Student: The target is named Cytoplasmic protein, with this sequence: MDPAQLERLVTVVMPYGKHKGTAIADLPGNYLNWFAREGFPPGDIGRLLALMHEIDHNGLSHLLVPLRAARKG

The starting nanobody, numbered sequentially along its chain, is: EVQLVESGGGLVQPGRSLTLSCAASGFTSDFYTDGWYRQAPGKQRELVAAIVAILTYYADSVKGRFTISRDNAKNSIYLQMNSLRPEDTALYYCARRQLVGGRIEQVWGQGTQVTVSS

Predicted starting complex, target first:
């Protein structure tokens, strides 16, 4: 797994659907859980959604705060 | 065939250290997360430590004592356990969660026993 994908969670936005324009890292857990039940989309967006889901699943979302701070610098 | 094989368990005295190892083989997905779980007799299996990309998680009961790490060149995941206590006695499992065909699949090792007793 490429560590640079974590930075993309705070920079890439949802390209479609109910939360279009919301950064992947800011998507609600229940929205991510829906993908986990129904299947993550193919391609790059699906991989980012799955990564964010796994971060949420393990209670690690608070660890993305330093990535947001580094990106702003 | 995907496989996880734990080693390094044993009987140790309180206050001592152990290193658990988990050898991964047969995995072809480039998306995965790794974790160590434990199950004491009569208790539910609990997550002890996990690696999600470069992020690490530790259960409160092991913070400051246990360290999870990964060596990608050796396809191995480690759990360094310091200052062991009797309550750390459990069967320890390595697990990997991978994305295959849009689904998260979890693979378990067979477990390695850690017994902390004087």
């Amino acid at each position: 797994m490429d560590p640079a994908q974590l930075e993309r969670l705070v920079t890439v936005v949802m390209p479609y659907g109910k939360h279009k324009g919301t950064a992947i890292a800011d998507l609600p857990g229940n929205y991510l859980n829906w993908f986990a039940r129904e299947g993550f989309p193919p391609g790059d967006i699906g991989r980012l959604l799955a990564l964010m889901h796994e971060i949420d699943h393990n209670g690690l979302s608070h660890l993305l705060v330093p990535l947001r701070a580094a990106r702003k610098g | 065939e995907v496989q996880l094989v734990e080693s390094g368990g044993g009987l140790v005295q309180p206050g001592r250290s152990l290193t658990l190892s988990c050898a991964a083989s047969g995995f072809t997905s480039d998306f995965y997360t790794d974790g160590w779980y434990r199950q004491a007799p009569g208790k539910q299996r609990e997550l002890v430590a996990a690696i999600v990309a470069i992020l690490t998680y530790y259960a409160d009961s092991v913070k400051g004592r246990f360290t999870i790490s990964r060596d990608n060149a050796k396809n191995s995941i480690y759990l360094q356990m310091n200052s062991l206590r009797p309550e750390d006695t459990a069967l320890y499992y390595c697990a990997r969660r991978q994305l295959v065909g849009g689904r998260i699949e979890q693979v378990w090792g067979q477990g390695t026993q850690v017994t902390v007793s004087s």

All structures and binding changes here are computed predictions, unconfirmed by measurement.

The first variant is R97Y. Binder R97, in CDR3, lies against target E54 and forms a salt bridge with it. Should this count as a downgrade from the starting design?

Tutor: Yes, a large predicted downgrade, so the start remains the incumbent. The variant cannot be placed reliably on the target. Tyrosine has no positive charge to pair with glutamate, so losing the salt bridge is the likely cause.

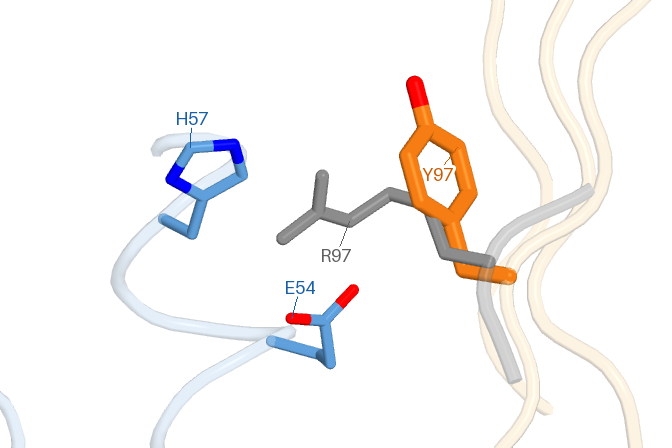
R97Y is laid onto the earlier pose near target E54 and H57, with the old side chain gray, the new one orange and target residues blue. Each close-up shows one of several predicted models, with close polar atoms joined by dashes; some don't hold up in repeat predictions, and the text doesn't count them.

Student: Binder R103, also in CDR3, hydrogen-bonds to the backbone of target R37. What affinity change is expected for R103S?

Tutor: A predicted decrease, with no dependable binding geometry. Serine is probably too short to reach that backbone.

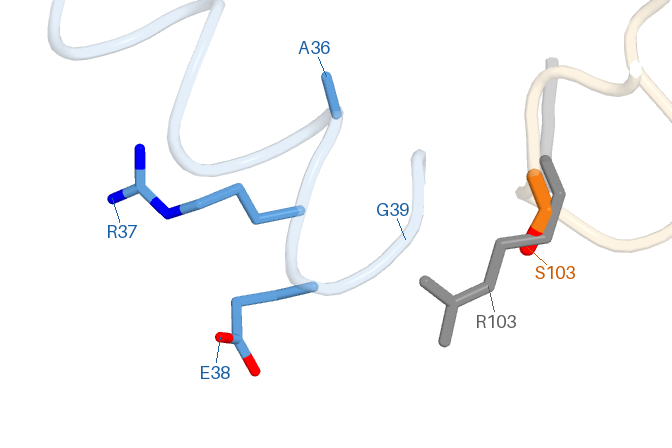
R103S is shown with target A36, R37, E38 and G39.

Student: Next door, binder G102 makes a backbone-to-backbone hydrogen bond with target F40. Characterise the binding outcome of G102I.

Tutor: Severely impaired binding is predicted, and the placement is uncertain. Glycine may allow a close approach or a backbone turn that a branched side chain obstructs.

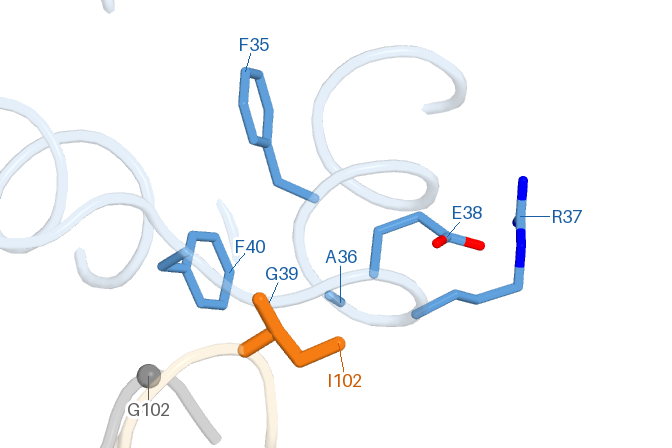
G102I is laid onto the earlier pose beside target F35 through F40.

Student: G102V puts a smaller side chain at that same contact with target F40. Is it a downgrade from the incumbent?

Tutor: Yes, a predicted downgrade, though milder than with isoleucine. Again no trustworthy pose emerges. Both results suggest that there is little room where the backbones meet.

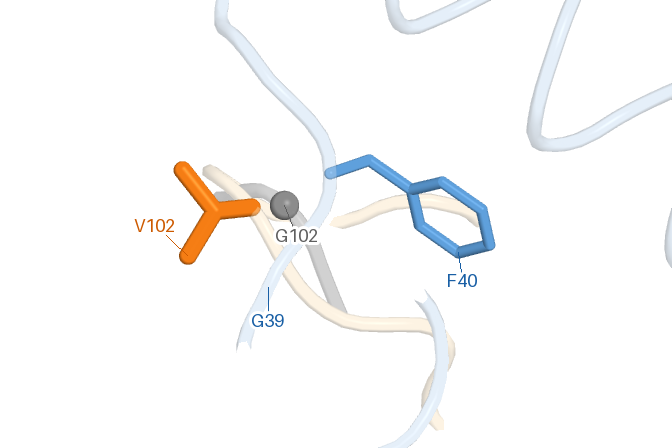
G102V is shown with target G39 and F40.

Student: In CDR2, binder V52 rests against target E54, I55, N58 and L60. What is the expected affinity change for V52I?

Tutor: None to speak of in the prediction, so valine stays. Isoleucine keeps those contacts except L60, and its extra carbon seems to fit without adding anything useful.

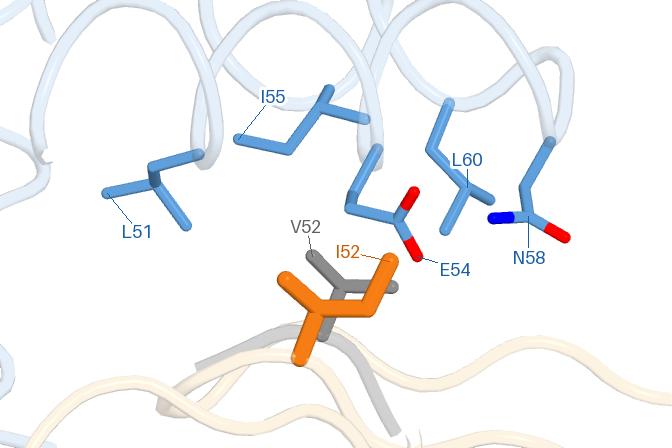
V52I is shown among target L51, E54, I55, N58 and L60.

Student: Binder L99, in CDR3, nestles against target F40, R47 and A50. How would you characterise L99F?

Tutor: Predicted binding is greatly impaired, and no reliable complex emerges. Both residues are hydrophobic, so the rigid ring may simply suit this site less well than leucine's shape.

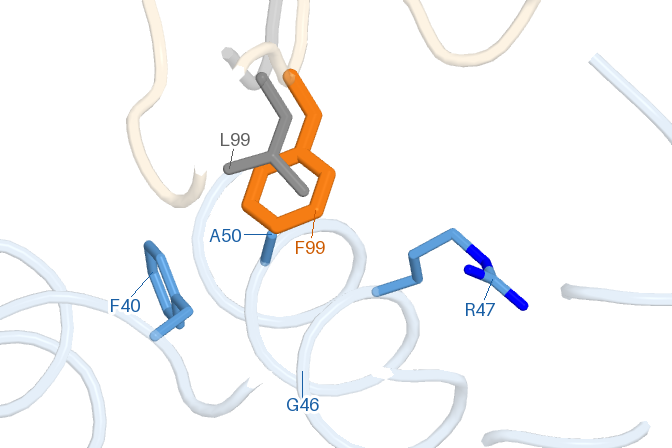
L99F is shown with target F40, G46, R47 and A50.

Student: Next is Y32H+T56S+Y57K. Binder Y32, in CDR1, grazes target M1. In CDR2, T56 grazes target L60 and L63, while Y57 leans on L60. Should this variant be considered a downgrade?

Tutor: No, a predicted upgrade, and it becomes the incumbent. Binder H32 and S56 remain marginal, but K57 lies against target N58 and L60 and hydrogen-bonds to the N58 backbone. That bond could explain the gain, although no substitution is tested separately.

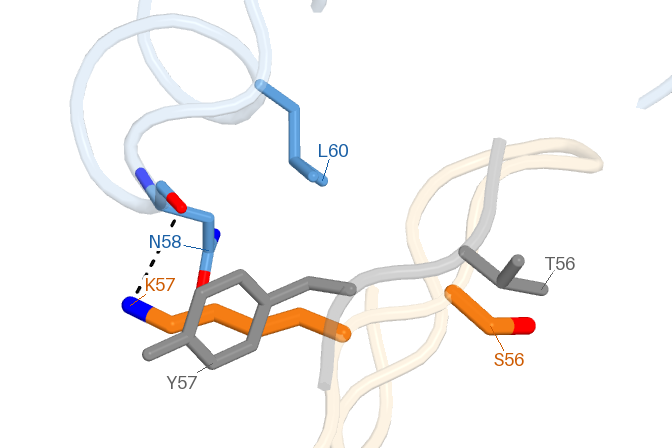
Y57K and T56S are shown with target N58 and L60.

Student: Binder V52 sits among target E54, I55, N58 and L60, binder S56 brushes target L60, and binder R103 bonds to the target's R37 backbone. What affinity change is expected for V52F+S56I+R103N?

Tutor: A large predicted decrease, so the incumbent stands. With the pose uncertain, crowding at binder position 52 and lost reach at 103 are only plausible guesses, and the three effects cannot be separated.

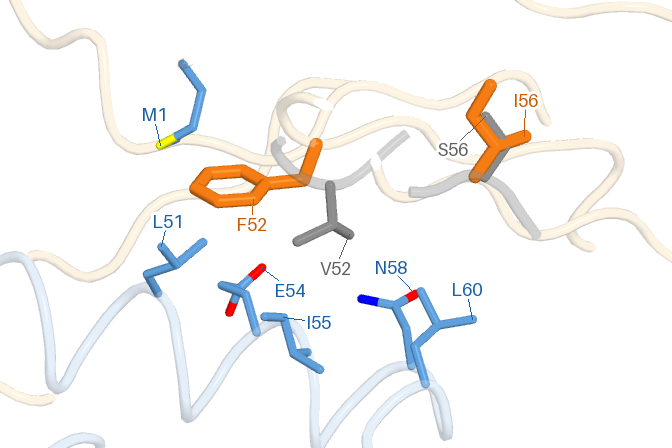
V52F and S56I are laid onto the earlier pose near target E54, I55, N58 and L60.

Student: Binder H32 makes only glancing contact with target M1. Characterise the outcome of H32L.

Tutor: Improved binding is predicted, making this the incumbent. Leucine settles against target A50, L51 and E54, and binder I104 gains contact with E54. Meanwhile, binder F31 gives up its packing against target M1, A50 and L51. Leucine appears to take over a largely nonpolar helical patch and fit it better.

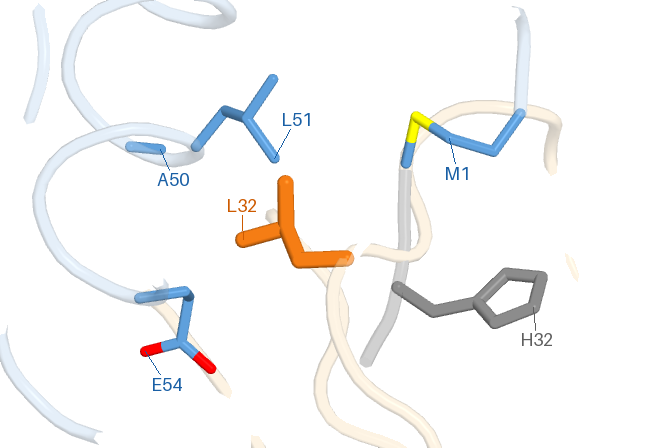
H32L is shown with target M1, A50, L51 and E54.

Student: Binder I54, in CDR2, rests on target P3 and L6. Is I54D a downgrade?

Tutor: No, essentially a lateral move in the prediction, and isoleucine stays. Aspartate only skims those residues, which suggests that this packing contributes little.

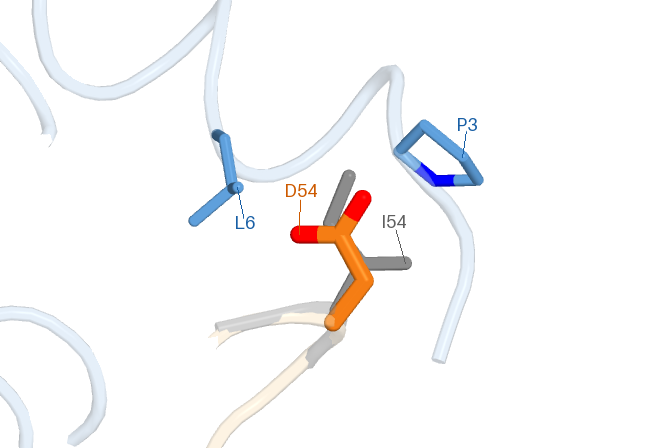
I54D is shown with target P3 and L6.

Student: What is the expected affinity change for I54T, at the same contact with target P3 and L6?

Tutor: None of note is predicted. Threonine retains contact with P3 alone, so reaching L6 from here seems dispensable.

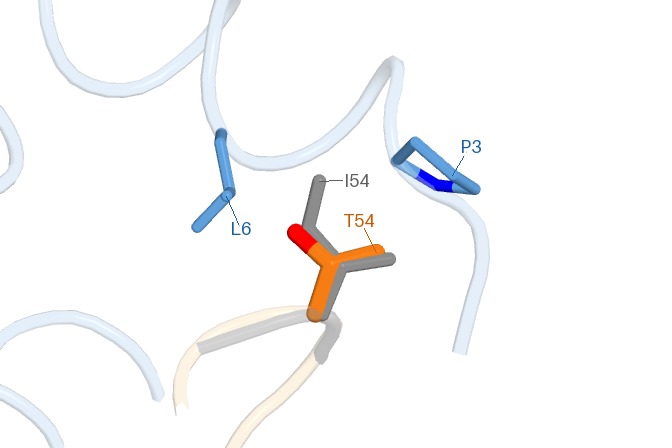
I54T is shown beside target P3 and L6.

Student: And how would you characterise I54Y, which offers that pair an aromatic ring?

Tutor: Predicted binding is essentially unchanged, so the incumbent keeps I54. Tyrosine contacts both target P3 and L6. Charged, small polar and aromatic replacements all fare alike, pointing to a permissive position.

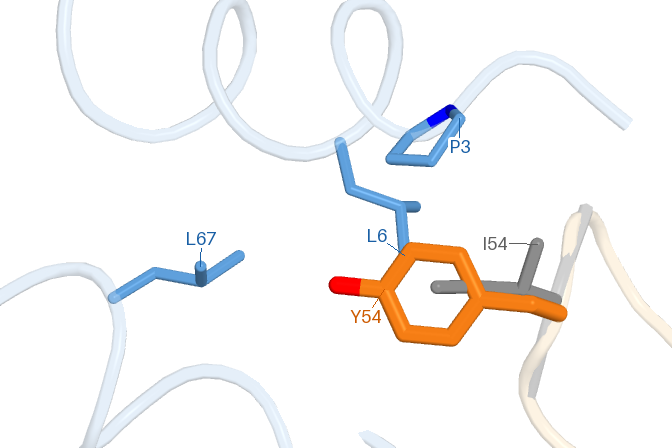
I54Y is shown with target P3, L6 and L67.

Student: Binder L32 contacts target A50, L51 and E54, binder L99 contacts target F40, R47 and A50, and binder I104 contacts target F40 and E54. Is L32V+L99F+I104H a downgrade?

Tutor: Yes, a steep predicted downgrade, and it is dropped. Valine finds no steady contact, phenylalanine keeps the partners of L99, and histidine meets target A50 and E54. Binder D30 and F31 gain packing, but binder A53 loses target L6, and binder R103 loses its bond to target R37. L99F fares badly alone and may contribute, but the blame cannot be apportioned.

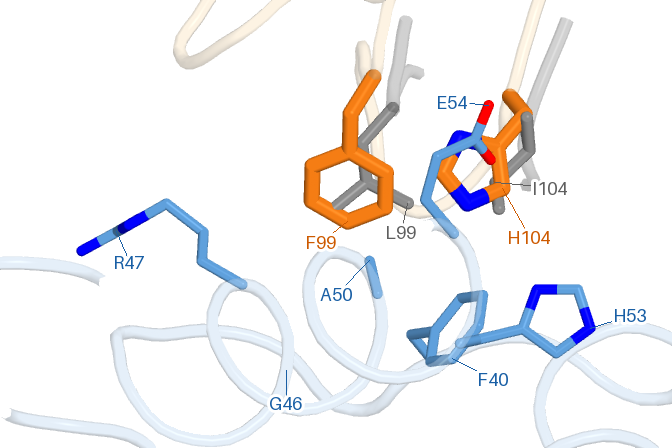
L99F and I104H are shown with target F40, R47, A50, H53 and E54.

Student: With binder L32 still against target A50, L51 and E54, what affinity change is expected for L32I?

Tutor: Practically none is predicted, so leucine stays. Isoleucine covers the same patch and adds target M1. Either aliphatic shape of this size seems to serve.

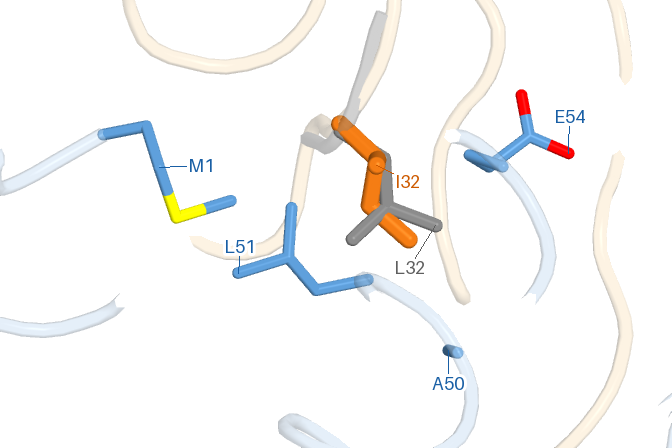
L32I is shown with target M1, A50, L51 and E54.

Student: Binder F31, in CDR1, now only brushes target M1. Characterise the outcome of F31I.

Tutor: Improved binding is predicted, and this becomes the incumbent. Isoleucine also hardly reaches M1, so its own contacts do not explain the gain. Elsewhere, binder D30 gains packing against target R47, while binder R103 adds a hydrogen bond to the target's E38 backbone and contact with G39. The benefit may come indirectly, from a shift in how the loops sit.

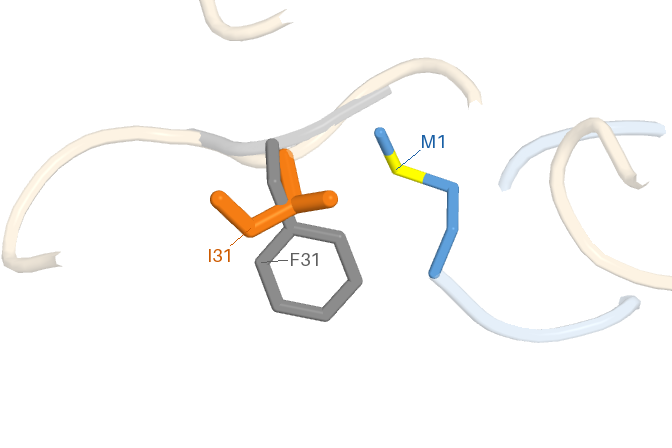
F31I is shown with target M1.

Student: Binder D30, in CDR1, lies against target R47. Should D30S be considered a downgrade?

Tutor: No, the prediction is a lateral move, and aspartate stays. Serine scarcely meets R47, and binder R103 loses its added contacts with target E38 and G39. Neither the negative charge nor those extra contacts seem essential, which leaves the reason for the F31I gain uncertain.

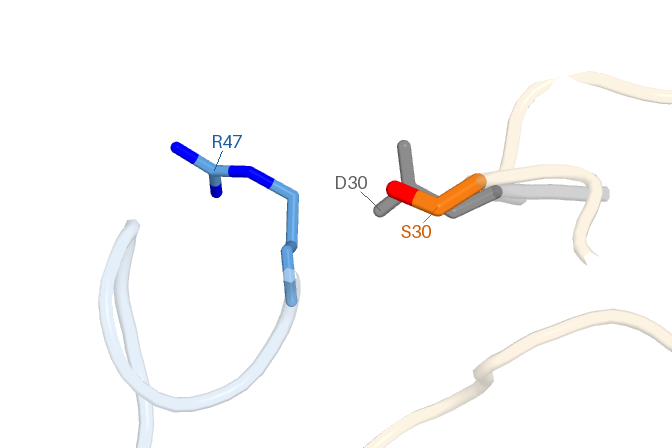
D30S is shown with target R47.

Student: Which variant ranks best overall?

Tutor: The incumbent carrying F31I+Y32L+T56S+Y57K, which is predicted to bind far better than the start and has a confidently modelled interface. Its sequence is: EVQLVESGGGLVQPGRSLTLSCAASGFTSDILTDGWYRQAPGKQRELVAAIVAILSKYADSVKGRFTISRDNAKNSIYLQMNSLRPEDTALYYCARRQLVGGRIEQVWGQGTQVTVSS

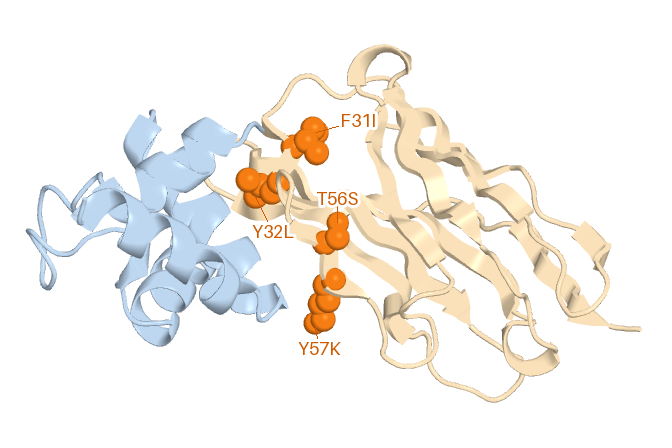
The whole final complex is shown with the target pale blue, the binder pale orange and side chains that differ from the start as orange spheres.

Student: What does this target want from a binder?

Tutor: In CDR3, the predictions favor arginine at 97 to pair with target E54, leucine at 99 against target F40, R47 and A50, glycine at 102 to meet the F40 backbone, and arginine at 103 to reach the backbone around target R37.

In CDR1, they favor leucine or isoleucine at 32 against the target helix near A50 and E54 and, alongside binder L32, isoleucine over phenylalanine at 31. In CDR2, valine or isoleucine suits 52, and lysine at 57 reaches target N58, though its support comes only from a combined variant. Binder T33 hydrogen-bonds to target E54, and binder L55 covers target L6, I55, L60 and L63, but neither is varied. Binder positions 30 and 54 tolerate the replacements tried.

The predictions argue against trading away either CDR3 arginine for the neutral residues tried, placing phenylalanine at 99, or adding a branched side chain at 102.